The target is the Thoeris protein ThsB TIR-like domain-containing protein from Pseudomonadota, modelled with this sequence: MSEKDPIRIFVAHLFDEDADYSRLFEYLESRDNFFYVNTSRPDDMPAGGGEAIRDTLRKQINAAEIVIVPVATHNRNPELVDFQMDLAESLNKPLLGIRSFGGTVMLSKELLQRCADVVEWNDRVITDAIRKLARNEDTSQWEVIDFDPDLL

The starting design is a 74-residue minibinder: QRRFDLEAEFEAFIDALAERFGISPDFVRNKLERGFRDFRDYLEARDLSSAEKAELFRKYRENQTEQLREYLAQ

Computed backbone of the complex, before any changes:
Amino acid sequence: MSEKDPIRIFVAHLFDEDADYSRLFEYLESRDNFFYVNTSRPDDMPAGGGEAIRDTLRKQINAAEIVIVPVATHNRNPELVDFQMDLAESLNKPLLGIRSFGGTVMLSKELLQRCADVVEWNDRVITDAIRKLARNEDTSQWEVIDFDPDLL
Amino acid sequence: QRRFDLEAEFEAFIDALAERFGISPDFVRNKLERGFRDFRDYLEARDLSSAEKAELFRKYRENQTEQLREYLAQ
């Protein structure tokens, strides 16, 4: 991963302060060789209602290579996050879900049906998933189902 | 005699799991693809008939289905 070609990332947000949104960037910053650009602007709520909101989110998502959906953020406002996922799908962006911090929010069928992966709250797992889904990099996977030949 | 096509059978298995559990095929693939590569290597290291490969793949599918079910229940 080169500092000269950072991965462009959009993180689903509610235009407010969100613990899992902020925590995600703390985890990404903790990785020495993970270079990214955040296309999300949660402090930039447009005036003018739904169409202005759609255009703003569409621009932010279109600028990204991958859309990350924190499960806890989705749970706080499923309608607004589903809308962001709709935009991502229309723009052919992969969706990566991240389980709630502390594991207290259950995965919804909506996220399981739409996300290409949903991963635990672990810095290495998250950055490996981003590299795989955004850039098709061959990375070690922590949350995979391996083959056990002893069970044959 | 028709050749056992392991890659095509794996793609069908992914689709069947996605339908059974109501999840995306990409989700299933991302969870299973490393294990499948290892299973394929396991078969390739052996001199197996098509029938033997099919039987081992049936057992593989049963095991992976149970593990996916457990993963989703977490």
């Amino acid at each position: 991963m080169s500092e000269k070609d950072p991965i462009r990332i959009f993180v689903a947000h509610l235009f407010d302060e969100d613990a899992d949104y902020s925590r995600l960037f703390e985890y990404l910053e903790s990785r020495d060789n993970f270079f990214y650009v955040n296309t999300s602007r949660p402090d930039d709520m447009p005036a003018g209602g739904g169409e202005a909101i759609r255009d703003t989110l569409r621009k932010q998502i279109n600028a990204a290579e991958i859309v990350i959906v924190p499960v806890a953020t989705h749970n706080r406002n499923p309608e607004l996050v589903d809308f962001q996922m709709d935009l991502a799908e229309s723009l052919n962006k992969p969706l990566l879900g991240i389980r709630s911090f502390g594991g207290t929010v259950m995965l919804s069928k909506e996220l399981l049906q739409r996300c290409a992966d949903v991963v635990e709250w672990n810095d290495r797992v998250i950055t490996d998933a981003i590299r795989k889904l955004a850039r098709n990099e061959d990375t070690s996977q922590w949350e995979v189902i391996d083959f056990d030949p002893d069970l044959l | 005699q028709r050749r056992f096509d392991l890659e095509a059978e794996f793609e069908a298995f992914i689709d069947a799991l996605a339908e059974r559990f109501g999840i995306s095929p990409d989700f299933v693939r991302n969870k299973l693809e490393r294990g499948f590569r290892d299973f394929r290597d396991y078969l390739e290291a052996r001199d197996l008939s098509s029938a033997e490969k099919a039987e081992l793949f049936r057992k593989y599918r049963e095991n992976q289905t149970e593990q996916l079910r457990e993963y989703l229940a977490q």

The site takes in target residues L112 to V118, K132, and the C-terminal stretch from Q141 to L152, where acidic and hydrophobic side chains mingle. The binder meets it with helix 2, the preceding loop and helix 3. Every verdict on binding comes from a prediction of the interface, and the structures too are computed rather than measured. All mutations are in the binder, and each mutant is made from and compared with the running best, initially the starting design.

D38L replaces a helix 2 aspartate that rests against target F147 and lies near the like charge of target D146. The mutation is predicted to be harmful. No reliable binding pose emerges, so the cause is unclear, but relieving the apparent repulsion with leucine seems to cost more than it gains.

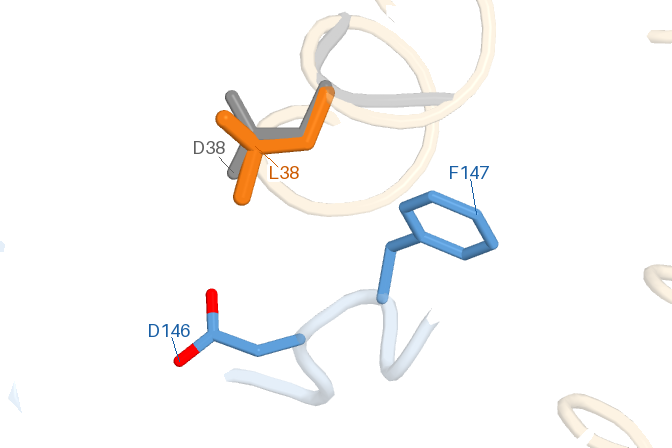
D38L is overlaid on the earlier pose, with the old side chain gray, the new one orange and target D146 and F147 blue. The close-ups each come from a single predicted structure, whose polar contacts are dashed; the description keeps to bonds found in a majority of the models.

In helix 3, Y60L changes a tyrosine that also lies against target F147. This too is predicted to be harmful. The mutant cannot be placed with confidence, possibly because leucine lacks the reach and flat face with which tyrosine meets the target's ring.

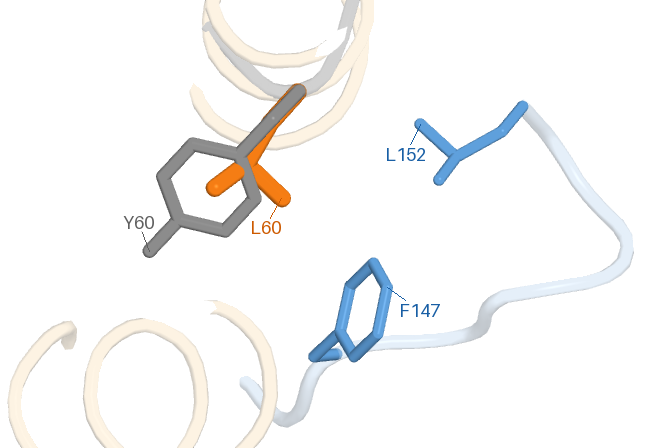
Y60L is overlaid on the earlier pose beside target F147 and L152.

R34K+F39L+Y71F spans helices 2 and 3. Binder R34 forms a salt bridge with target D146 and a hydrogen bond to the Q141 backbone, F39 contacts target F147, and Y71 hydrogen-bonds to target E143 and the V118 backbone. The combination is predicted to be harmful, and its pose is uncertain. Conservative as they look, these mutations remove a guanidinium group, a ring and a hydroxyl, any of which might matter.

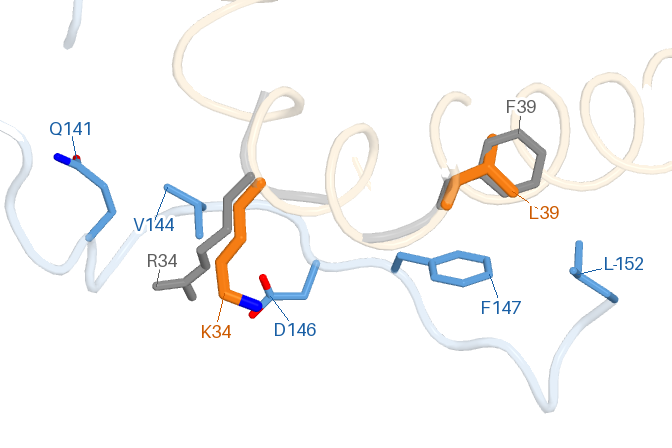
R34K and F39L are superimposed on the earlier pose with target Q141, V144, D146, F147 and L152.

K31I+R34L+G35Y falls within helix 2. Binder K31 pairs with target D117, hydrogen-bonds to the E143 backbone and bonds main chain to main chain with I145. R34 engages target Q141 and D146, while G35 only grazes target I145, D146 and F147. Together the mutations are predicted to be harmful. No convincing complex forms in the model, and lost charge pairing cannot be separated from added bulk as the cause.

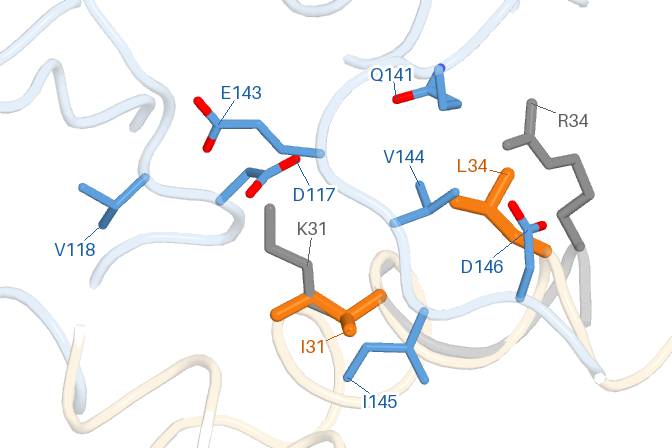
K31I and R34L are overlaid on the earlier pose among target D117, V118, Q141 and E143 to D146.

L32K puts a charge in place of a helix 2 leucine that sits against target I145. The prediction is that this is harmful. Although the pose is unresolved, a likely reason is the cost of stripping water from lysine beside a hydrophobic side chain.

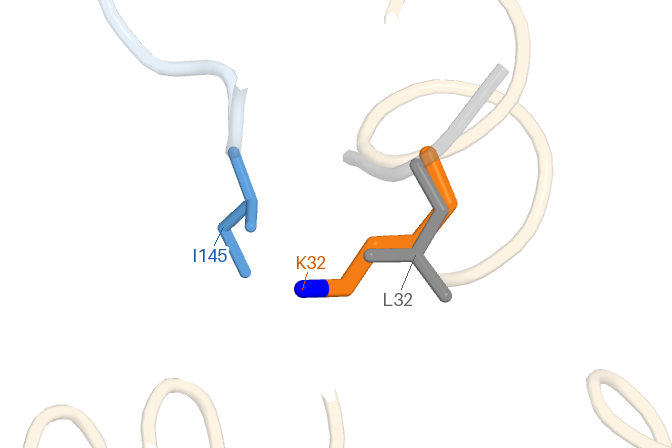
L32K is superimposed on the earlier pose next to target I145.

Near the start of helix 2, D26A shortens an aspartate that touches target A116. It is predicted to be very helpful and becomes the running best. Alanine keeps the A116 contact, while binder Y71 loses its hydrogen bond to the target V118 backbone. These contacts do not explain the gain. Alanine may steady the helix, or spare the interface a partly buried charge in the neighbourhood of target D117.

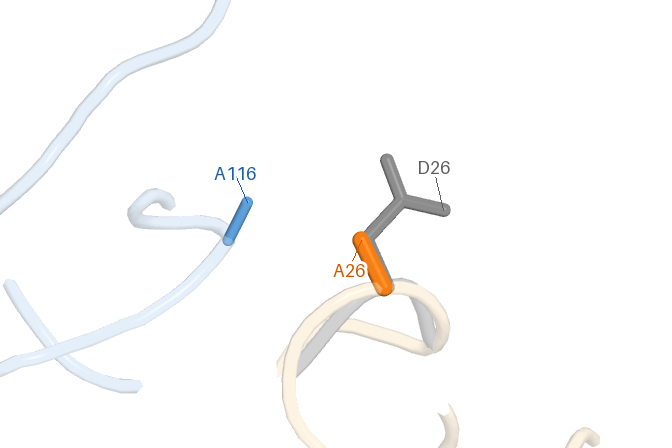
D26A is shown with target A116.

R37K alters a helix 2 arginine that just brushes target Q141. The exchange is predicted to be harmless, but offers no clear gain and is not kept. Lysine makes no lasting contact with the target, which suggests a peripheral position where either basic residue serves.

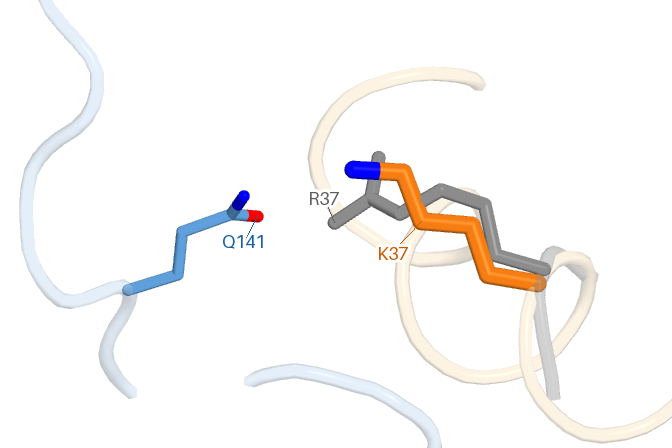
R37K appears beside target Q141.

R61K makes the same exchange in helix 3, at an arginine with no persistent target contact. Again the mutation is predicted to be harmless, and the running best stands. Lysine also stays clear of the target. Elsewhere, a hydrogen bond between binder E33 and target Q141 disappears, apparently at little cost.

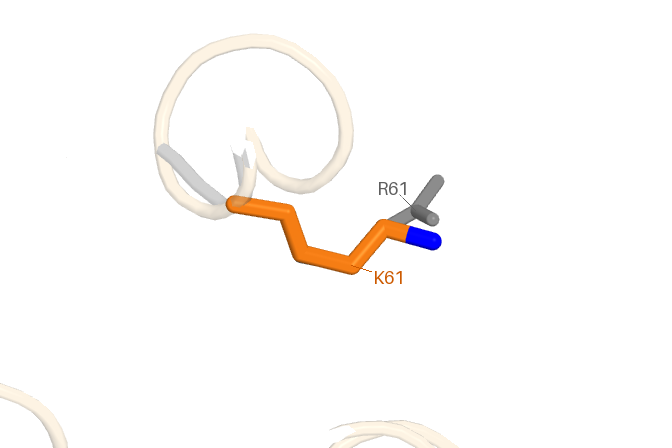
R61K is shown with no target residue close enough to draw.

K31L changes, on its own, the lysine that pairs with target D117 and bonds to the backbones of E143 and I145. It is predicted to be very harmful. Leucine keeps the main-chain bond to I145 and leans on that residue, but the salt bridge and the E143 hydrogen bond are gone. Hydrophobic contact appears a poor substitute for the charged amine, a reading consistent with the earlier mutant containing K31I.

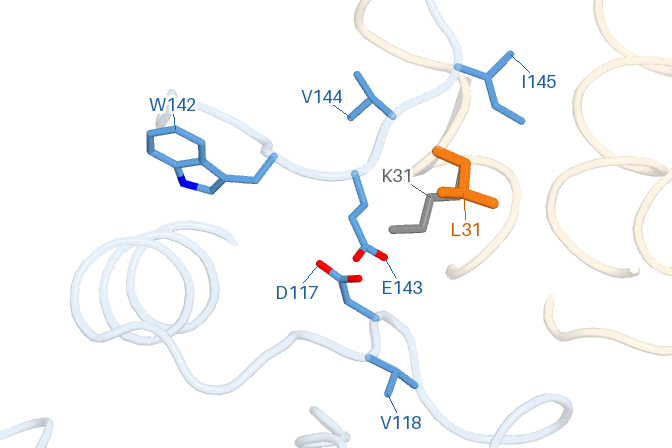
K31L is drawn among target D117, V118 and W142 to I145.

L17A+Q67A+Y71M involves helices 1 and 3. Binder L17 has no stable contact with the target, Q67 lies against target I145, and Y71 hydrogen-bonds to target E143. Predicted to be helpful, this mutant becomes the running best. A67 still touches I145, M71 settles against target V144 and I145, and binder S24 gains contact with target R114. Flexible, nonpolar methionine may suit this patch better than tyrosine, though no single mutation can be credited.

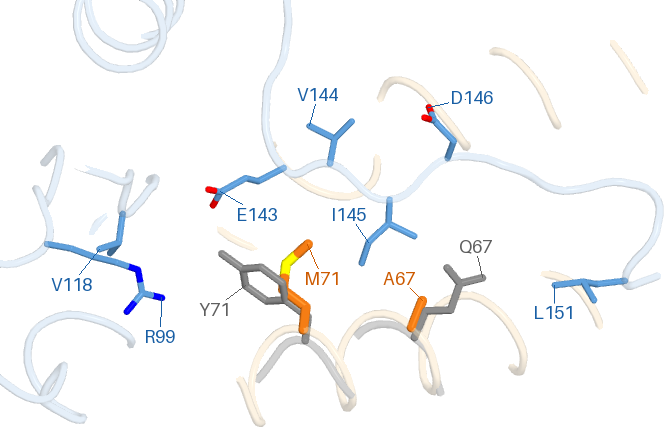
Y71M and Q67A are shown with target R99, V118, E143 to D146 and L151.

E33D shortens the helix 2 glutamate that forms a salt bridge with target K132. Although the charge is preserved, the change is predicted to be very harmful. The model yields no dependable pose. Aspartate, shorter by a methylene group, may fail to reach the lysine, and it is also less favorable in a helix.

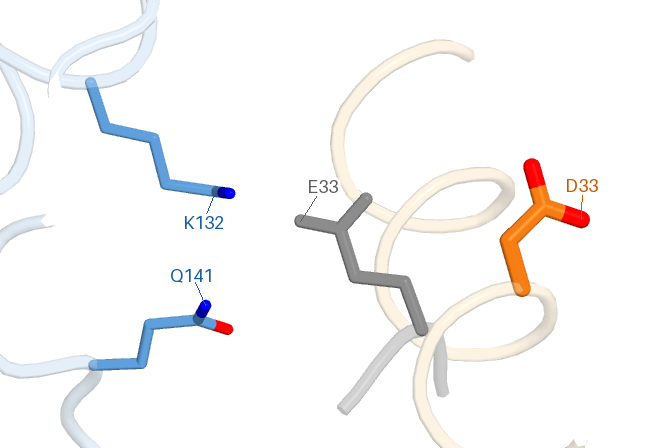
E33D is overlaid on the earlier pose near target K132 and Q141.

G35Q adds a side chain where helix 2 lightly touches target I145, D146 and F147. The addition is predicted to be very harmful, leaving the binder's placement in doubt. Glycine probably makes room for the target chain to pass close to the helix, which would also fit the result for the mutant containing G35Y.

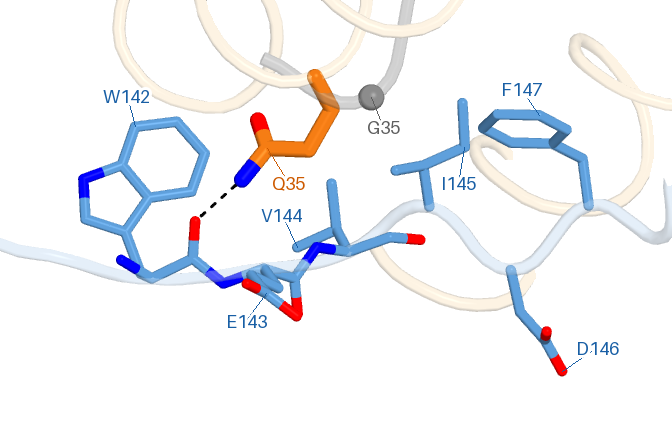
G35Q is drawn alongside target W142 to F147.

In helix 3, K59L replaces a lysine that lies against target L152. This mutation is predicted to be very harmful, and no trustworthy pose is available to explain it. Lysine may supply nonpolar contact through its long stem while keeping its charge in water, an arrangement that branched leucine cannot copy.

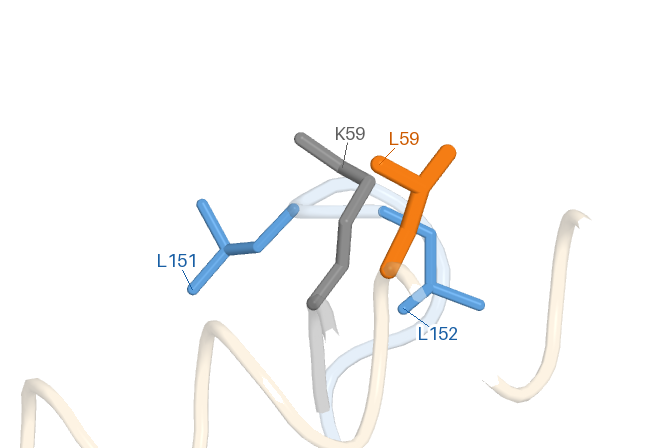
K59L is superimposed on the earlier pose beside target L151 and L152.

L32P returns to the helix 2 leucine that contacts target I145. Proline here is predicted to be very harmful. The complex is no longer well defined, plausibly because proline distorts the helix beside binder K31 and E33. Taken with L32K, the result suggests a need for a residue both hydrophobic and compatible with a helix.

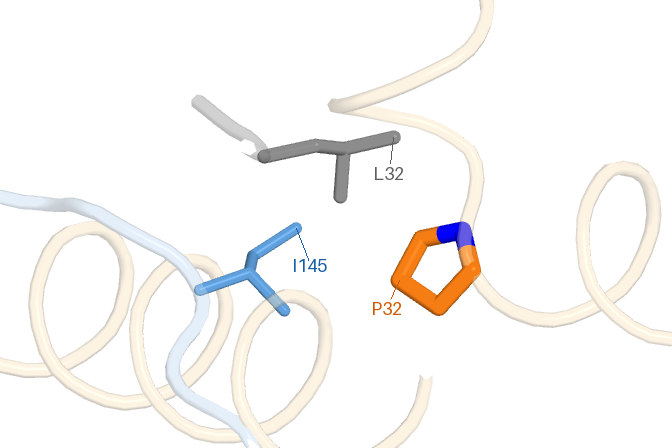
L32P is overlaid on the earlier pose with target I145.

Q64R changes the helix 3 glutamine that hydrogen-bonds to the backbone of target D146. The substitution is predicted to be very harmful, with no credible pose. An acidic neighbour might seem to invite arginine, but the original bond is to the main chain and probably depends on the length and geometry of glutamine.

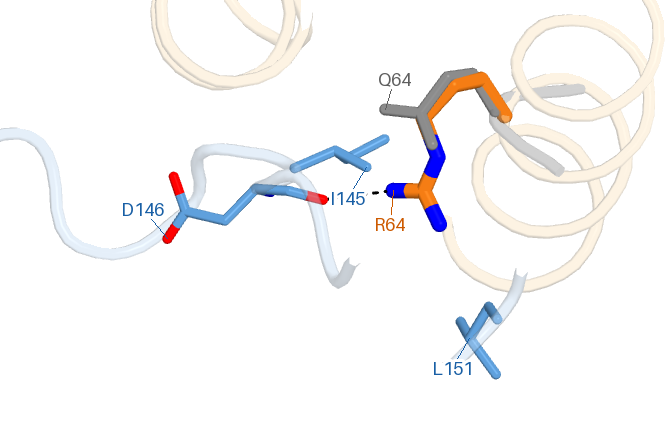
Q64R appears with target I145, D146 and L151.

V28A trims a helix 2 valine that makes no sustained contact with the target. The mutation is predicted to be helpful and joins the running best. Alanine does not engage the target either, so the contacts offer no explanation. Its greater helix propensity may support the neighbouring binder residues F27 and K31.

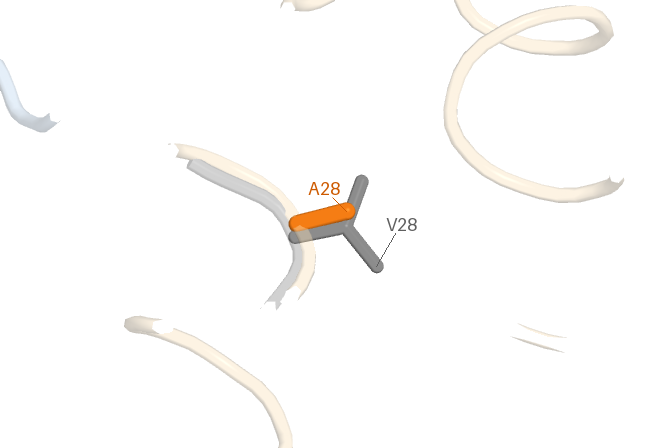
V28A is shown without target residues, as none lies near enough.

In the loop before helix 2, G22E replaces a glycine that skims target L112 and Q113. It is predicted to be harmless but no better, and is not carried forward. Glutamate lies against target K109 and forms a salt bridge with it, and binder S24 gains contact with target Q113. The cost of desolvating the charges or losing glycine's flexibility may offset these additions.

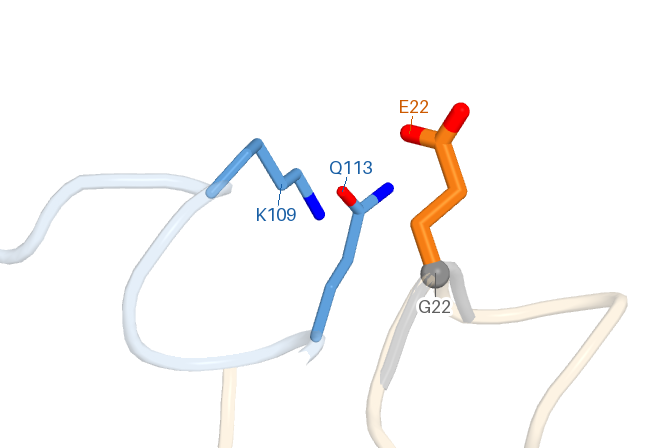
G22E is drawn with target K109 and Q113.

The best design overall carries L17A+D26A+V28A+Q67A+Y71M, a set predicted to be very helpful relative to the start, and its interface is modelled with confidence. Its sequence is: QRRFDLEAEFEAFIDAAAERFGISPAFARNKLERGFRDFRDYLEARDLSSAEKAELFRKYRENQTEALREMLAQ

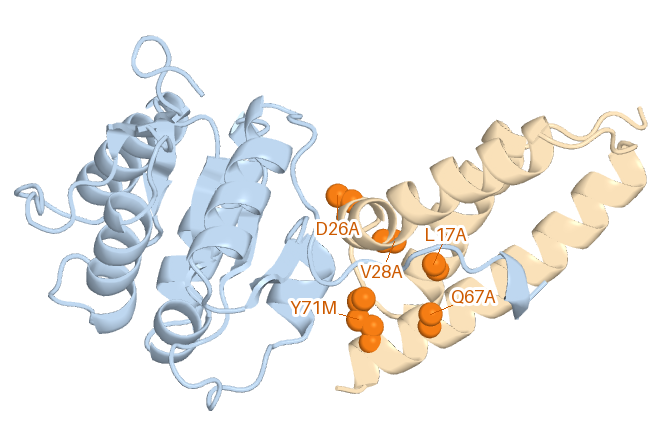
The final complex shows the target in pale blue and the binder in pale orange, with side chains that differ from the start as orange spheres.

The predictions favor a binder that lines the target's C-terminal stretch with nonpolar surface. Binder L32, A67, L68 and M71 surround target I145, the aromatic F39, Y42 and Y60 meet target F147, and Y42, L56 and K59 cover target L152. At the other end of the site, binder I23, S24, F27 and N30 engage the target segment from L112 to V118, although no mutant tests them.

Among polar residues, the predictions favor a particular reach as well as a particular charge: lysine at binder position 31 for target D117 and the E143 backbone, glutamate at 33 for target K132, and glutamine at 64 for the target D146 backbone. Binder R34 pairs with D146, but its contribution is never isolated. Small residues are preferred at 26, 28 and 35, with alanine at the first two and glycine at the third. The changes to avoid, on these predictions, are leucine at 31, 38, 59 or 60, lysine or proline at 32, a shorter acid at 33, bulk at 35 and arginine at 64.